# Nanobody Side Chains at a Charged Helical Surface

A surface that mixes acidic, basic and small nonpolar side chains poses a chemical problem: a binder must cover the nonpolar parts while compensating any charges it removes from water. The citrate lyase acyl carrier protein from Bacillota presents such a site, formed mainly by helices.

Target sequence: MEIKKAAVAGTMESSDVYVEIKPASDIAVQIESVVAQQFGEEIERVVRQVLEENGVKGAHVSLNDKGAVECVIRARVETAIRRGEGERDQ

Starting nanobody (VHH) sequence: QLQLVETGGGLVKPGGSLRLSCVVSGFTSSDYLDAWVRQAPGKELEWVSSIYSYNGRIKYEDSVKGRFTISTDNAKNTLYLQMSSLKPEDTAVYYCARFDFDEDSGDYWGQGTQVTVSS

A model of the two together, with the target as the first chain:
């Protein structure tokens, strides 16, 4: 799957995560989180796992996490990928 | 507003099977992700499986692959989780959820149904 345009998902509200995804030639993940000290590595692992599961080989992803649980983080990353995918030919 | 209601939980022996149902009612978009999420006693919420509305793509958490099957019946607005080869570590409250991809609509959650796998 190819990220064709910049897209966002989620909100900056408490217990949510704001995700931005952009087209790129490599994978880069930036995370700001209110729990980054304790859970930043776990959050990054989840983000990279979702990218891999969707076959995304090029994207820059930024997260601003206000305490979202993992399943919400997954959902927002999935939403951002869906929105950044653009129109499908197949 | 969307409403999700889970049923089908209960007590089952290891190796047994259960089928969870999640009936969705209310106004809906056409572009969303449906998911099953569980919480074992004293643990954090754990994503189990998801299915995309627009293309039917399915994903499973590694520990349930080959044992659990997610599906939908759009005529009945129902999401299912068929669980087989159940293990004690599958004991949890199971929630269904819908994540709307259209705009910044809210996330929708069921009340949860208890699954207990015990001798």
């Amino acid at each position: 799957m190819e990220i064709k345009k910049a897209a966002v998902a989620g909100t900056m509200e408490s217990s949510d995560v704001y995700v931005e995804i952009k087209p790129a030639s490599d994978i880069a993940v930036q995370i700001e989180s209110v729990v980054a000290q304790q859970f930043g590595e776990e959050i990054e692992r989840v983000v990279r796992q979702v990218l891999e599961e969707n076959g995304v080989k090029g994207a820059h992803v930024s997260l601003n996490d206000k305490g979202a649980v993992e399943c919400v983080i997954r959902a927002r990353v999935e939403t951002a990928i869906r929105r950044g995918e653009g129109e499908r030919d197949q | 507003q969307l409403q999700l209601v889970e049923t089908g939980g209960g007590l089952v022996k290891p190796g047994g099977s259960l089928r969870l149902s999640c009936v969705v009612s209310g106004f809906t978009s056409s572009d969303y992700l449906d998911a099953w999420v569980r919480q074992a006693p004293g643990k954090e919420l754990e994503w189990v499986s998801s299915i995309y509305s627009y293309n039917g793509r399915i994903k499973y958490e590694d520990s349930v692959k080959g044992r659990f099957t997610i599906s939908t019946d759009n005529a009945k607005n129902t999401l299912y989780l068929q669980m087989s080869s159940l293990k004690p570590e599958d004991t949890a409250v199971y929630y269904c959820a819908r994540f709307d991809f259209d705009e910044d609509s809210g996330d929708y959650w069921g009340q949860g149904t208890q699954v207990t796998v015990s001798s």

All structures and binding effects described here are computed, not measured. Numbering is sequential along each chain, without an antibody scheme. Substitutions are always in the binder, whose three recognition loops are CDR1, CDR2 and CDR3.

## 1. Positions 99, 103 and 104

This design has valine in place of Phe99 and tyrosine in place of both Glu103 and Asp104, all in CDR3. Phe99 rests on target Ala75, the Glu103 backbone hydrogen-bonds to target Arg83, and Asp104 grazes target Gly10 and Arg83.

With these substitutions, predicted binding is much weaker than for the starting design, which is retained. No reliable binding geometry emerges. Valine may cover too little surface, but its effect is not isolated.

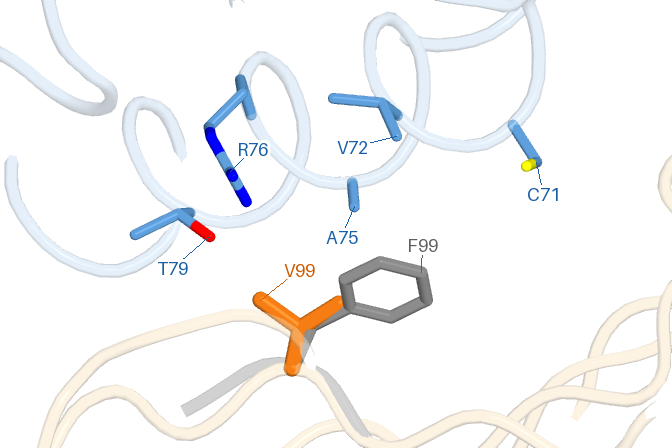
Valine in place of Phe99 near target Cys71, Val72 and Ala75, with the old side chain gray, the new one orange and target residues blue. Only one of the repeated predictions is pictured each time, with dashes for its possible hydrogen bonds; the discussion ignores those that don't recur across predictions.

## 2. Positions 103 and 107

Serine stands in place of Glu103, whose backbone bonds to target Arg83, and asparagine in place of CDR3's Asp107, which forms a salt bridge with target Arg76.

When these are introduced into the starting design, modelled binding is greatly weakened. The complex is uncertain, though losing the charge opposite target Arg76 is a plausible cause.

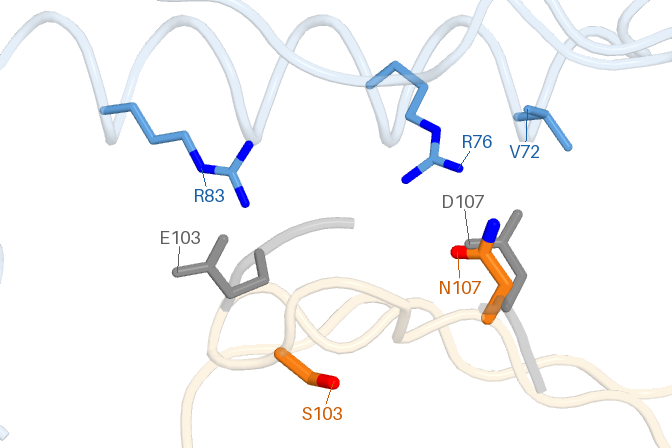
Binder Asn107 and Ser103 with target Val72, Arg76 and Arg83.

## 3. Positions 52 and 103

Lysine in place of Tyr52 removes a CDR2 ring that lies against target Glu78 and hydrogen-bonds to it. Aspartate in place of Glu103 shortens the residue whose backbone meets target Arg83.

The pair pushes predicted binding upward, making this the best design so far. Lys52 forms a salt bridge with target Glu78 and a hydrogen bond to target Asn54, while Asp103 only brushes target Arg83. Framework Trp47 gains contact with target Cys71. These gains may outweigh the hydrogen bonds lost by binder Arg57 and Lys59.

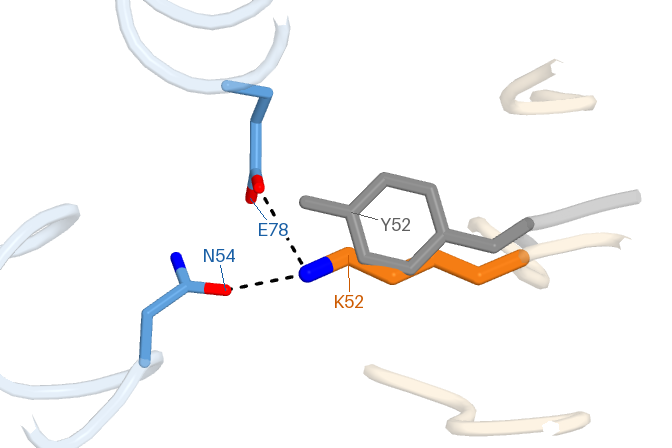
Lysine in place of Tyr52, with target Asn54 and Glu78.

## 4. Positions 54 and 103

Asparagine takes the place of CDR2's Tyr54, which leans on target Arg82 and hydrogen-bonds to target Glu85. Glutamate returns in place of Asp103, at the fringe of target Arg83.

Compared with the best design so far, this binder shows a loss of predicted affinity. Its new asparagine hardly reaches target Arg82, and the binder shifts, bringing its Lys52 near target Arg82 and its Lys59 near target Arg74. Lost packing and charge repulsion probably contribute.

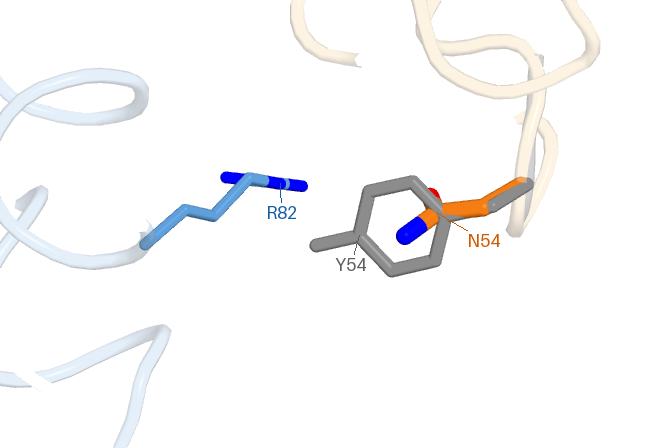
Overlay of asparagine in place of Tyr54, with target Arg82.

## 5. Positions 52 and 104

Arginine appears in place of Lys52, the partner of target Asn54 and Glu78, and threonine in place of Asp104, which now forms a salt bridge with target Arg83.

The effect on this binder is to lower computed affinity sharply, leaving its placement unresolved. Threonine cannot supply an ion pair, and arginine's broader tip may fit poorly despite conserving charge.

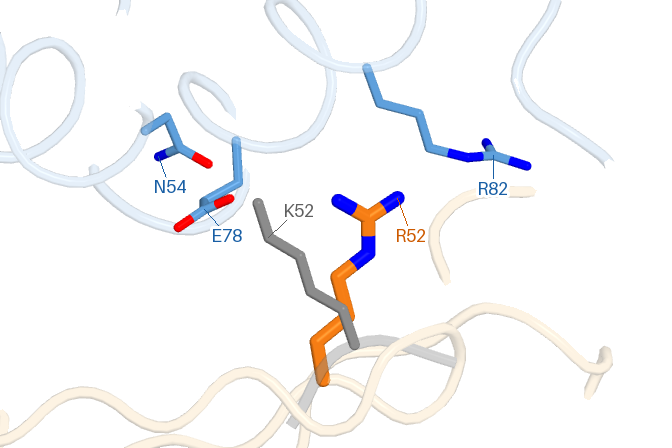
Arginine in place of Lys52, with target Asn54, Glu78 and Arg82.

## 6. Positions 99 and 102

Glutamate in place of Phe99 alters the contact with target Ala75, and threonine in place of Asp102 alters a CDR3 residue paired with target Arg88.

For predicted binding, the combination is highly detrimental. No dependable complex results; one likely cost is putting a carboxylate against a nonpolar patch.

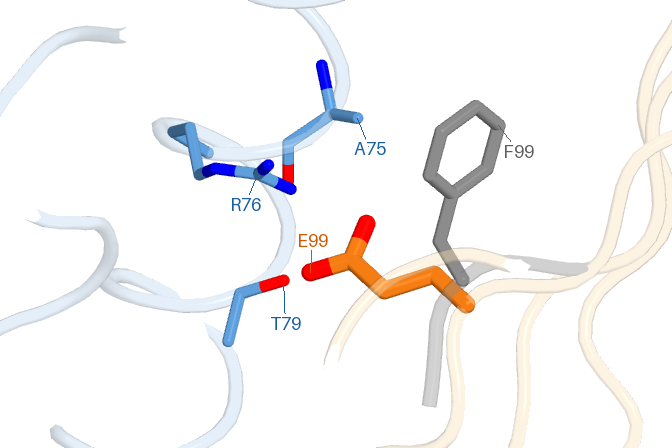
Overlay of glutamate in place of Phe99, with target Ala75, Arg76 and Thr79.

## 7. Positions 100 and 107

CDR3 receives lysine in place of Asp100, which skims target Arg83, and asparagine in place of Asp107, the ionic partner of target Arg76.

With both present, modelled binding is far weaker than for the best design so far. Lys100 makes only marginal contact with target Thr79, as does Asn107 with target Val72 and Arg76. Binder Asp104 gains a hydrogen bond to the target's Gly10 backbone, but a less negative loop probably suits this arginine-rich surface poorly.

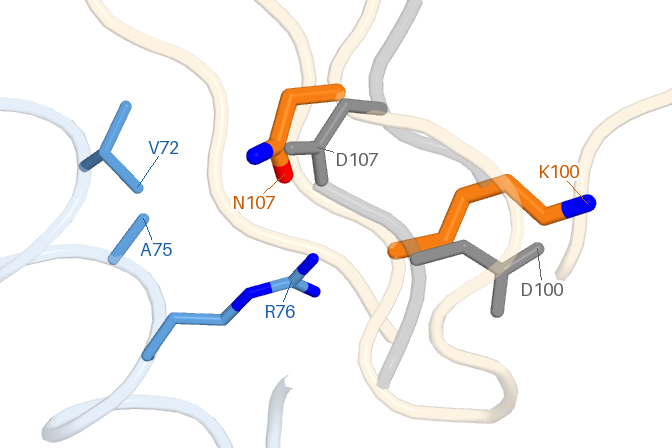
Binder Asn107 and Lys100 with target Val72, Ala75 and Arg76.

## 8. Positions 31, 57 and 107

This design carries tryptophan in place of CDR1's Asp31, threonine in place of CDR2's Arg57 and tyrosine in place of Asp107. Asp31 pairs with target Arg82 and Arg88, and Asp107 with target Arg76; Arg57 grazes target Glu53 and Asn54.

When all three are introduced, predicted binding is severely weakened. The binder cannot be placed with confidence, perhaps because two salt-bridging acids give way to bulky rings.

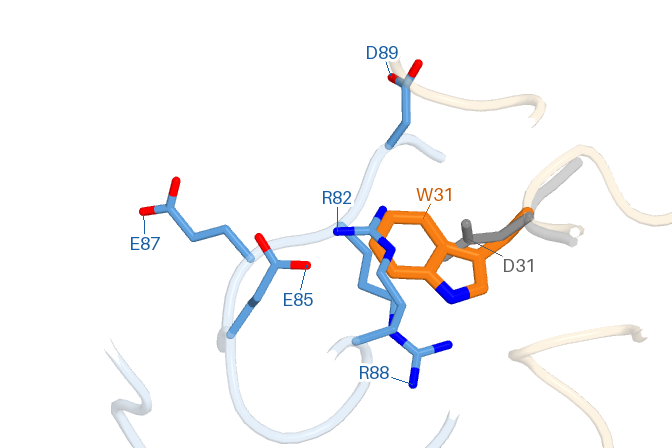
Overlay of tryptophan in place of Asp31, with target Arg82, Glu85 and Arg88.

## 9. Positions 101 and 104

Tyrosine stands in place of both Phe101 and Asp104 in CDR3. Phe101 lies across target Glu78, Thr79 and Arg82, and its backbone bonds to target Arg83, which also pairs with Asp104.

Together they push computed binding steeply downward, with no credible arrangement of the chains. The lost salt bridge or the cost of burying a hydroxyl could be responsible.

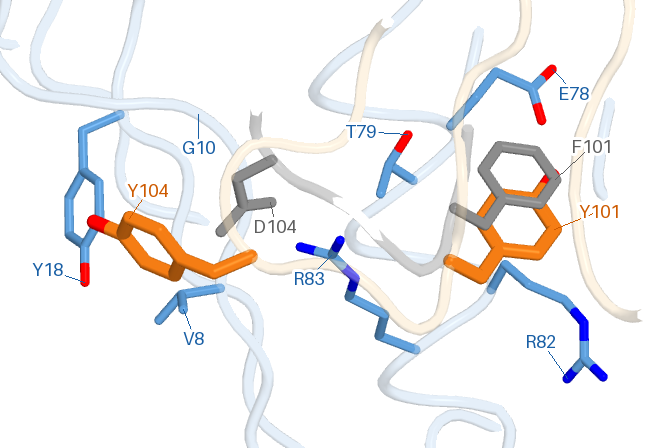
Binder Tyr101 and Tyr104 with target Gly10, Glu78, Thr79, Arg82 and Arg83.

## 10. Positions 52 and 101

Alanine in place of Lys52 trims the partner of target Asn54 and Glu78. Tryptophan in place of Phe101 enlarges the ring over target Glu78, Thr79 and Arg82.

Relative to the best design so far, this binder shows a large loss of predicted affinity. Trp101 preserves the old contacts and adds a hydrogen bond to target Thr79, whereas Ala52 holds nothing consistently. This points toward position 52, although the larger ring may also carry a cost.

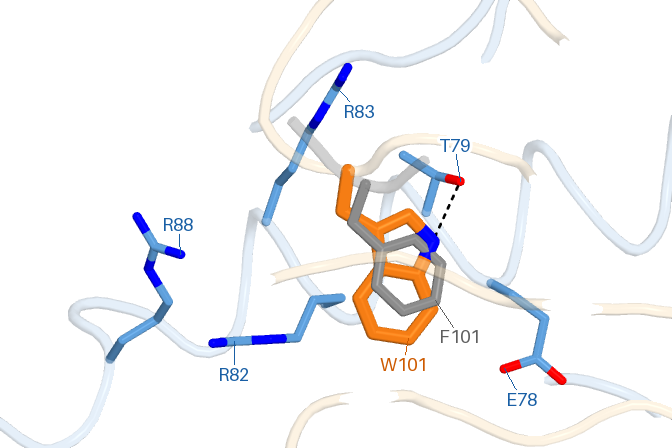
Tryptophan in place of Phe101, with target Glu78, Thr79, Arg82 and Arg83.

## 11. Positions 57 and 101

Glutamate takes the place of Arg57, loosely adjoining target Glu53 and Asn54, and leucine that of Phe101, which covers target Glu78, Thr79 and Arg82.

The effect is to raise predicted affinity, and both substitutions are carried forward. Leu101 fits against target Ala75, Glu78 and Arg82, its backbone bonding to target Thr79. The binder shifts, giving up some contacts while setting its Ala35 on target Cys71 and its framework Val37 and Leu45 on target Val69. Since Glu57 sits close to the like-charged target Glu53, the new packing seems the likelier source of the gain.

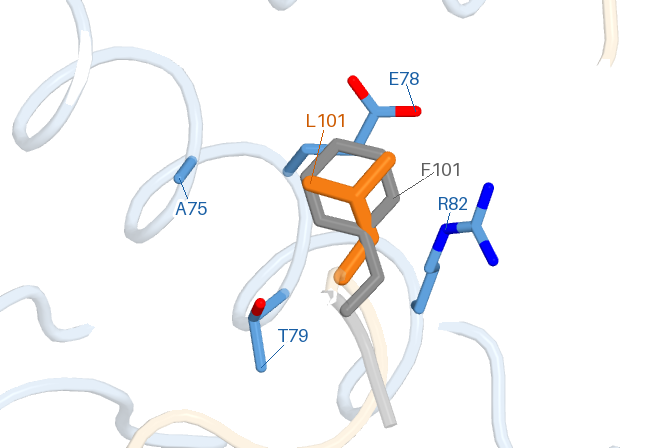
Overlay of leucine in place of Phe101, with target Ala75, Glu78, Thr79 and Arg82.

## 12. Positions 99 and 107

Leucine appears in place of Phe99, now covering target Cys71, Val72 and Ala75, and asparagine in place of Asp107, still paired with target Arg76.

For modelled binding, the pair is strongly detrimental. The binder moves: Leu99 meets target Val72 and Arg76, Asn107 bonds to the target's Ser15 backbone, and binder Ala35 and Leu45 lose their packing. The ring, the salt bridge or both may be needed to maintain the orientation.

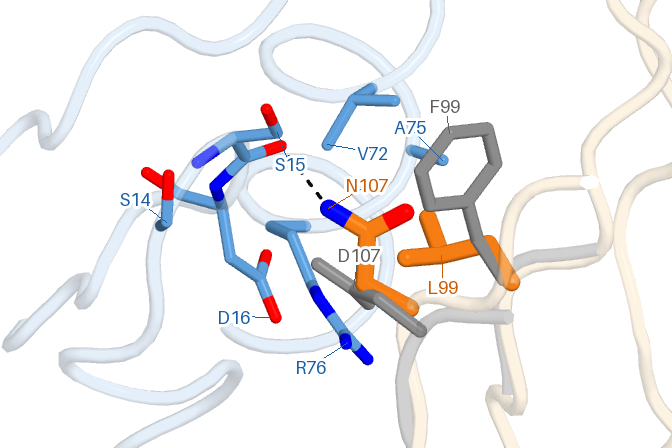
Overlay of binder Leu99 and Asn107, with target Ser15, Val72 and Arg76.

## 13. Positions 101 and 104

Serine in place of Leu101 shortens the side chain over target Ala75, Glu78 and Arg82. Tryptophan takes the place of Asp104, which bonds to the target's Gly10 backbone, touches its Arg76 and pairs with its Arg83.

With these substitutions, expected binding is much weaker than for the best design so far. No trustworthy structure results, plausibly because nonpolar packing and a polar network are disrupted together.

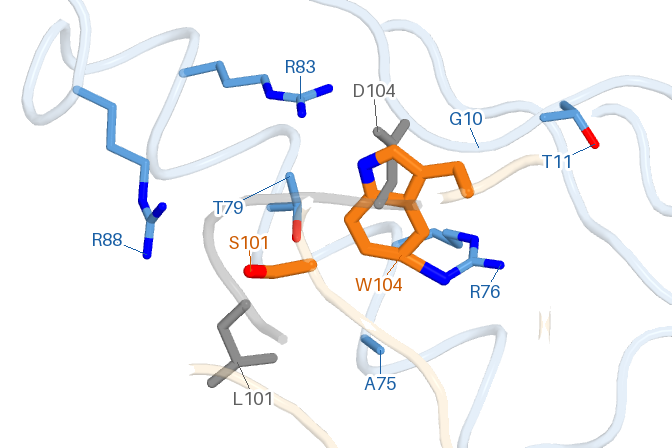
Binder Trp104 and Ser101 with target Gly10, Ala75, Arg76 and Arg83.

## 14. Positions 101 and 102

Tyrosine stands in place of Leu101, against target Ala75, Glu78 and Arg82, and glutamine in place of Asp102, now salt-bridged to that same arginine.

When both are introduced, predicted binding is greatly weakened and the geometry becomes uncertain. Tyrosine may crowd the helix, while glutamine forfeits a complementary charge.

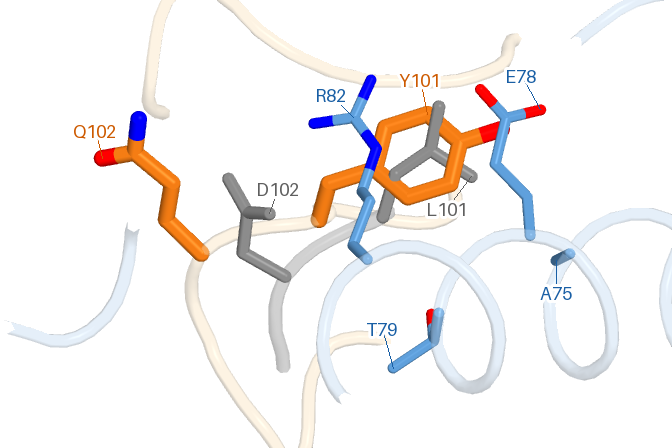
Overlay of binder Tyr101 and Gln102, with target Ala75, Glu78, Thr79 and Arg82.

## 15. Positions 57, 59 and 107

This design has arginine in place of Glu57, tyrosine in place of CDR2's Lys59 and asparagine in place of Asp107. Glu57 abuts target Glu53, Lys59 pairs with that acid and touches target Arg74, and Asp107 pairs with target Arg76.

The set pushes computed binding downward. Arg57 forms a salt bridge with target Glu53, and Tyr59 hydrogen-bonds to it while resting on target Arg74. Both look favorable, so suspicion falls on Asn107, which keeps only a hydrogen bond to target Arg76, and on packing lost elsewhere.

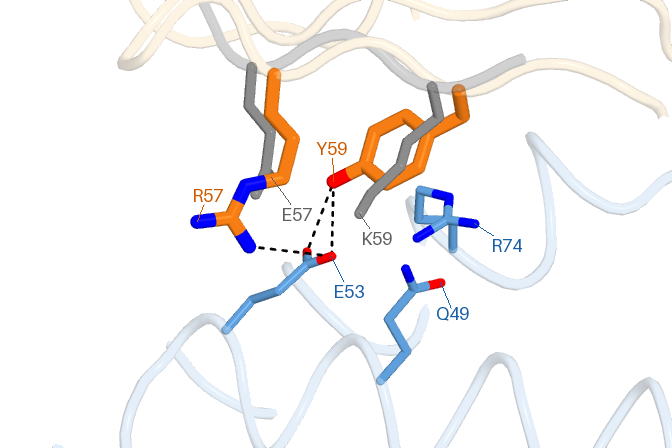
Binder Tyr59 and Arg57 with target Gln49, Glu53 and Arg74.

## 16. Positions 52 and 99

Phenylalanine takes the place of Lys52, now bridging target Glu53 and Glu78, and glutamate that of Phe99, over target Cys71, Val72 and Ala75.

Against the best design so far, this binder shows a severe loss of predicted affinity and has no well-defined placement. Each substitution appears to mismatch its surroundings, putting a nonpolar ring beside acids and an acid on a nonpolar patch.

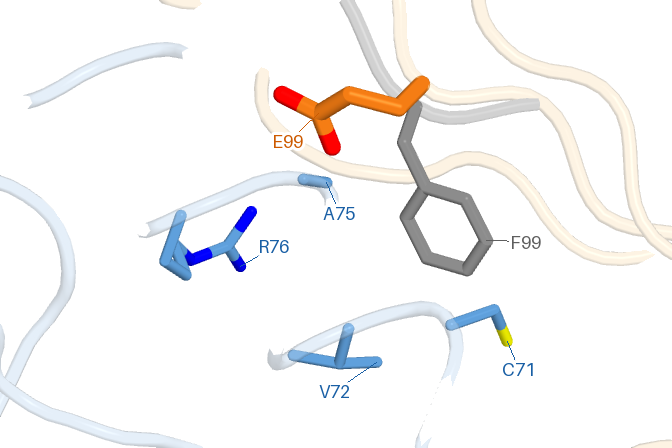
Overlay of glutamate in place of Phe99, with target Cys71, Val72 and Ala75.

## 17. Positions 52, 57 and 59

CDR2 receives tyrosine in place of Lys52, arginine in place of Glu57 and tyrosine in place of Lys59. All three old residues contact target Glu53; Lys52 also pairs with target Glu78, and Lys59 touches target Arg74.

The effect is to raise modelled affinity, making this the best design so far. Tyr52 lies against target Glu78 and hydrogen-bonds to it. Arg57 rests on target Glu53, while Tyr59 spans target Gln49, Glu53 and Arg74, bonding to the glutamate.

Design 15 shares Arg57 and Tyr59, so the difference lies in Tyr52, the retained Asp107 or both. Design 3 therefore need not mean that lysine is inherently preferable at position 52.

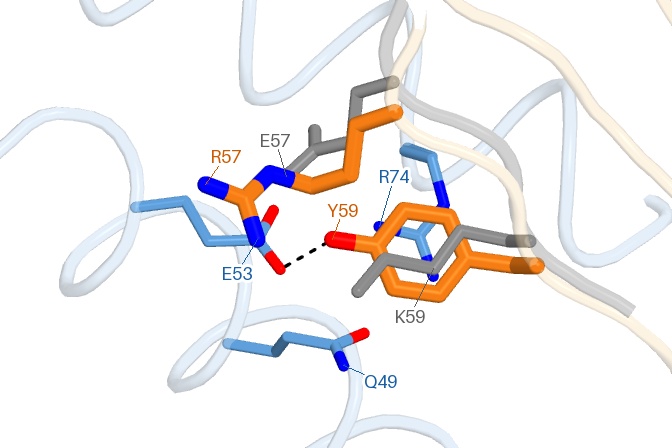
Tyrosine in place of Lys59 and arginine in place of Glu57, with target Gln49, Glu53 and Arg74.

## 18. Positions 33, 35 and 57

CDR1 has valine in place of Leu33 and lysine in place of Ala35, alongside lysine in place of Arg57. Leu33 touches target Cys71 and Arg74, Ala35 touches the same cysteine, and Arg57 meets target Glu53.

For predicted binding, the combination is highly detrimental. No convincing complex forms, possibly because a long, charged lysine cannot occupy alanine's space.

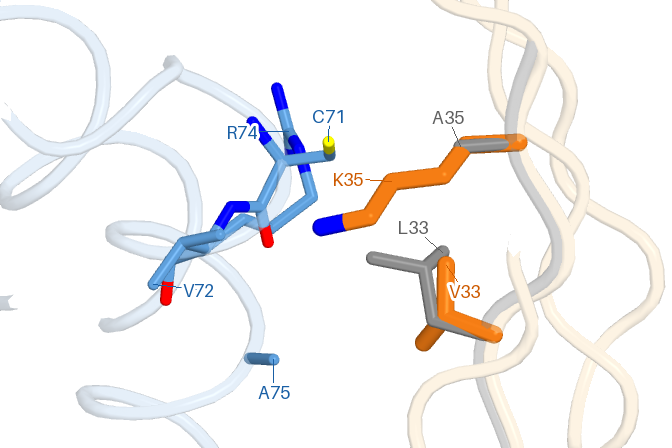
Overlay of binder Val33 and Lys35, with target Cys71, Val72, Arg74 and Ala75.

## 19. Positions 33 and 103

Lysine stands in place of Leu33, against target Cys71 and Arg74, and serine in place of Asp103, which scarcely reaches target Thr79 and Arg83.

With both present, computed binding is far weaker than for the best design so far. The contacts cannot be established, but lysine beside target Arg74 could bring repulsion where leucine offers packing.

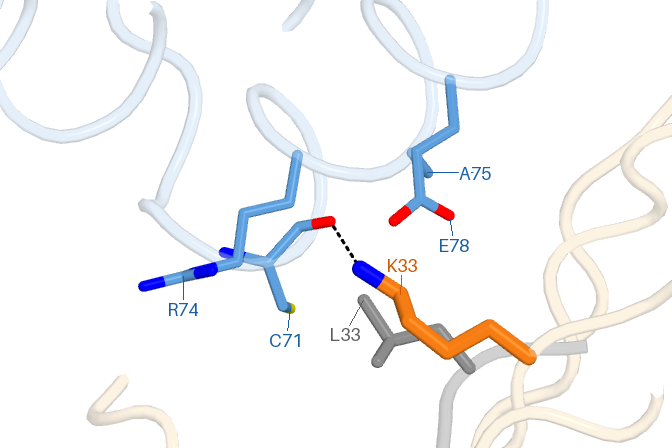
Lysine in place of Leu33, with target Cys71, Arg74, Ala75 and Glu78.

## What the predictions favor

Design 17 is the best overall, with a confidently modelled interface and much better predicted binding than the start. It differs from the start by tyrosine in place of Lys59, leucine in place of Phe101 and aspartate in place of Glu103.

Final sequence: QLQLVETGGGLVKPGGSLRLSCVVSGFTSSDYLDAWVRQAPGKELEWVSSIYSYNGRIYYEDSVKGRFTISTDNAKNTLYLQMSSLKPEDTAVYYCARFDLDDDSGDYWGQGTQVTVSS

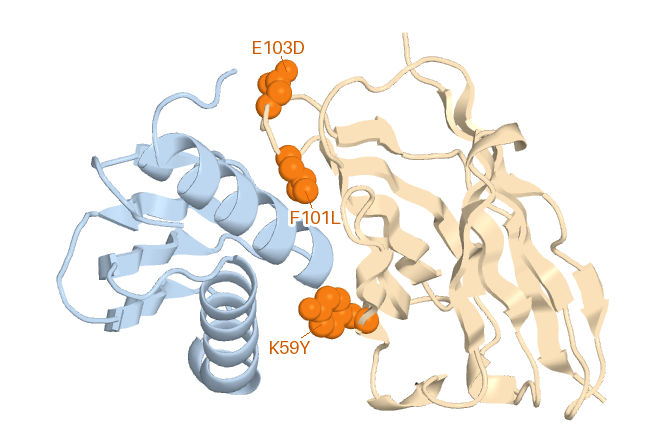
The whole final complex, with the target pale blue, the binder pale orange and side chains that differ from the start as orange spheres.

The predictions favor nonpolar cover for the target's Val69, Cys71, Val72 and Ala75. The binder supplies it through aromatic Phe99, aliphatic Leu33 and Leu101, small Ala35, and framework Val37, Leu45 and Trp47.

Around this patch, they favor binder acids facing target arginines: Asp31 and Asp102 toward target Arg82, Asp104 toward target Arg83, and Asp107 toward target Arg76. The target's Glu53 and Glu78 suit hydrogen-bond donors, here binder Tyr52, Tyr54 and Tyr59, with lysine also workable at position 52. Binder positions 57 and 103 appear more permissive.

The predictions argue against charge at binder positions 33, 35 and 99, a smaller side chain at 99, loss of the donor at 52, and removal of the salt-bridging acids. Because every design combines substitutions, these preferences remain inferences. The most consistent concerns Asp107, whose replacement accompanies weaker predicted binding every time.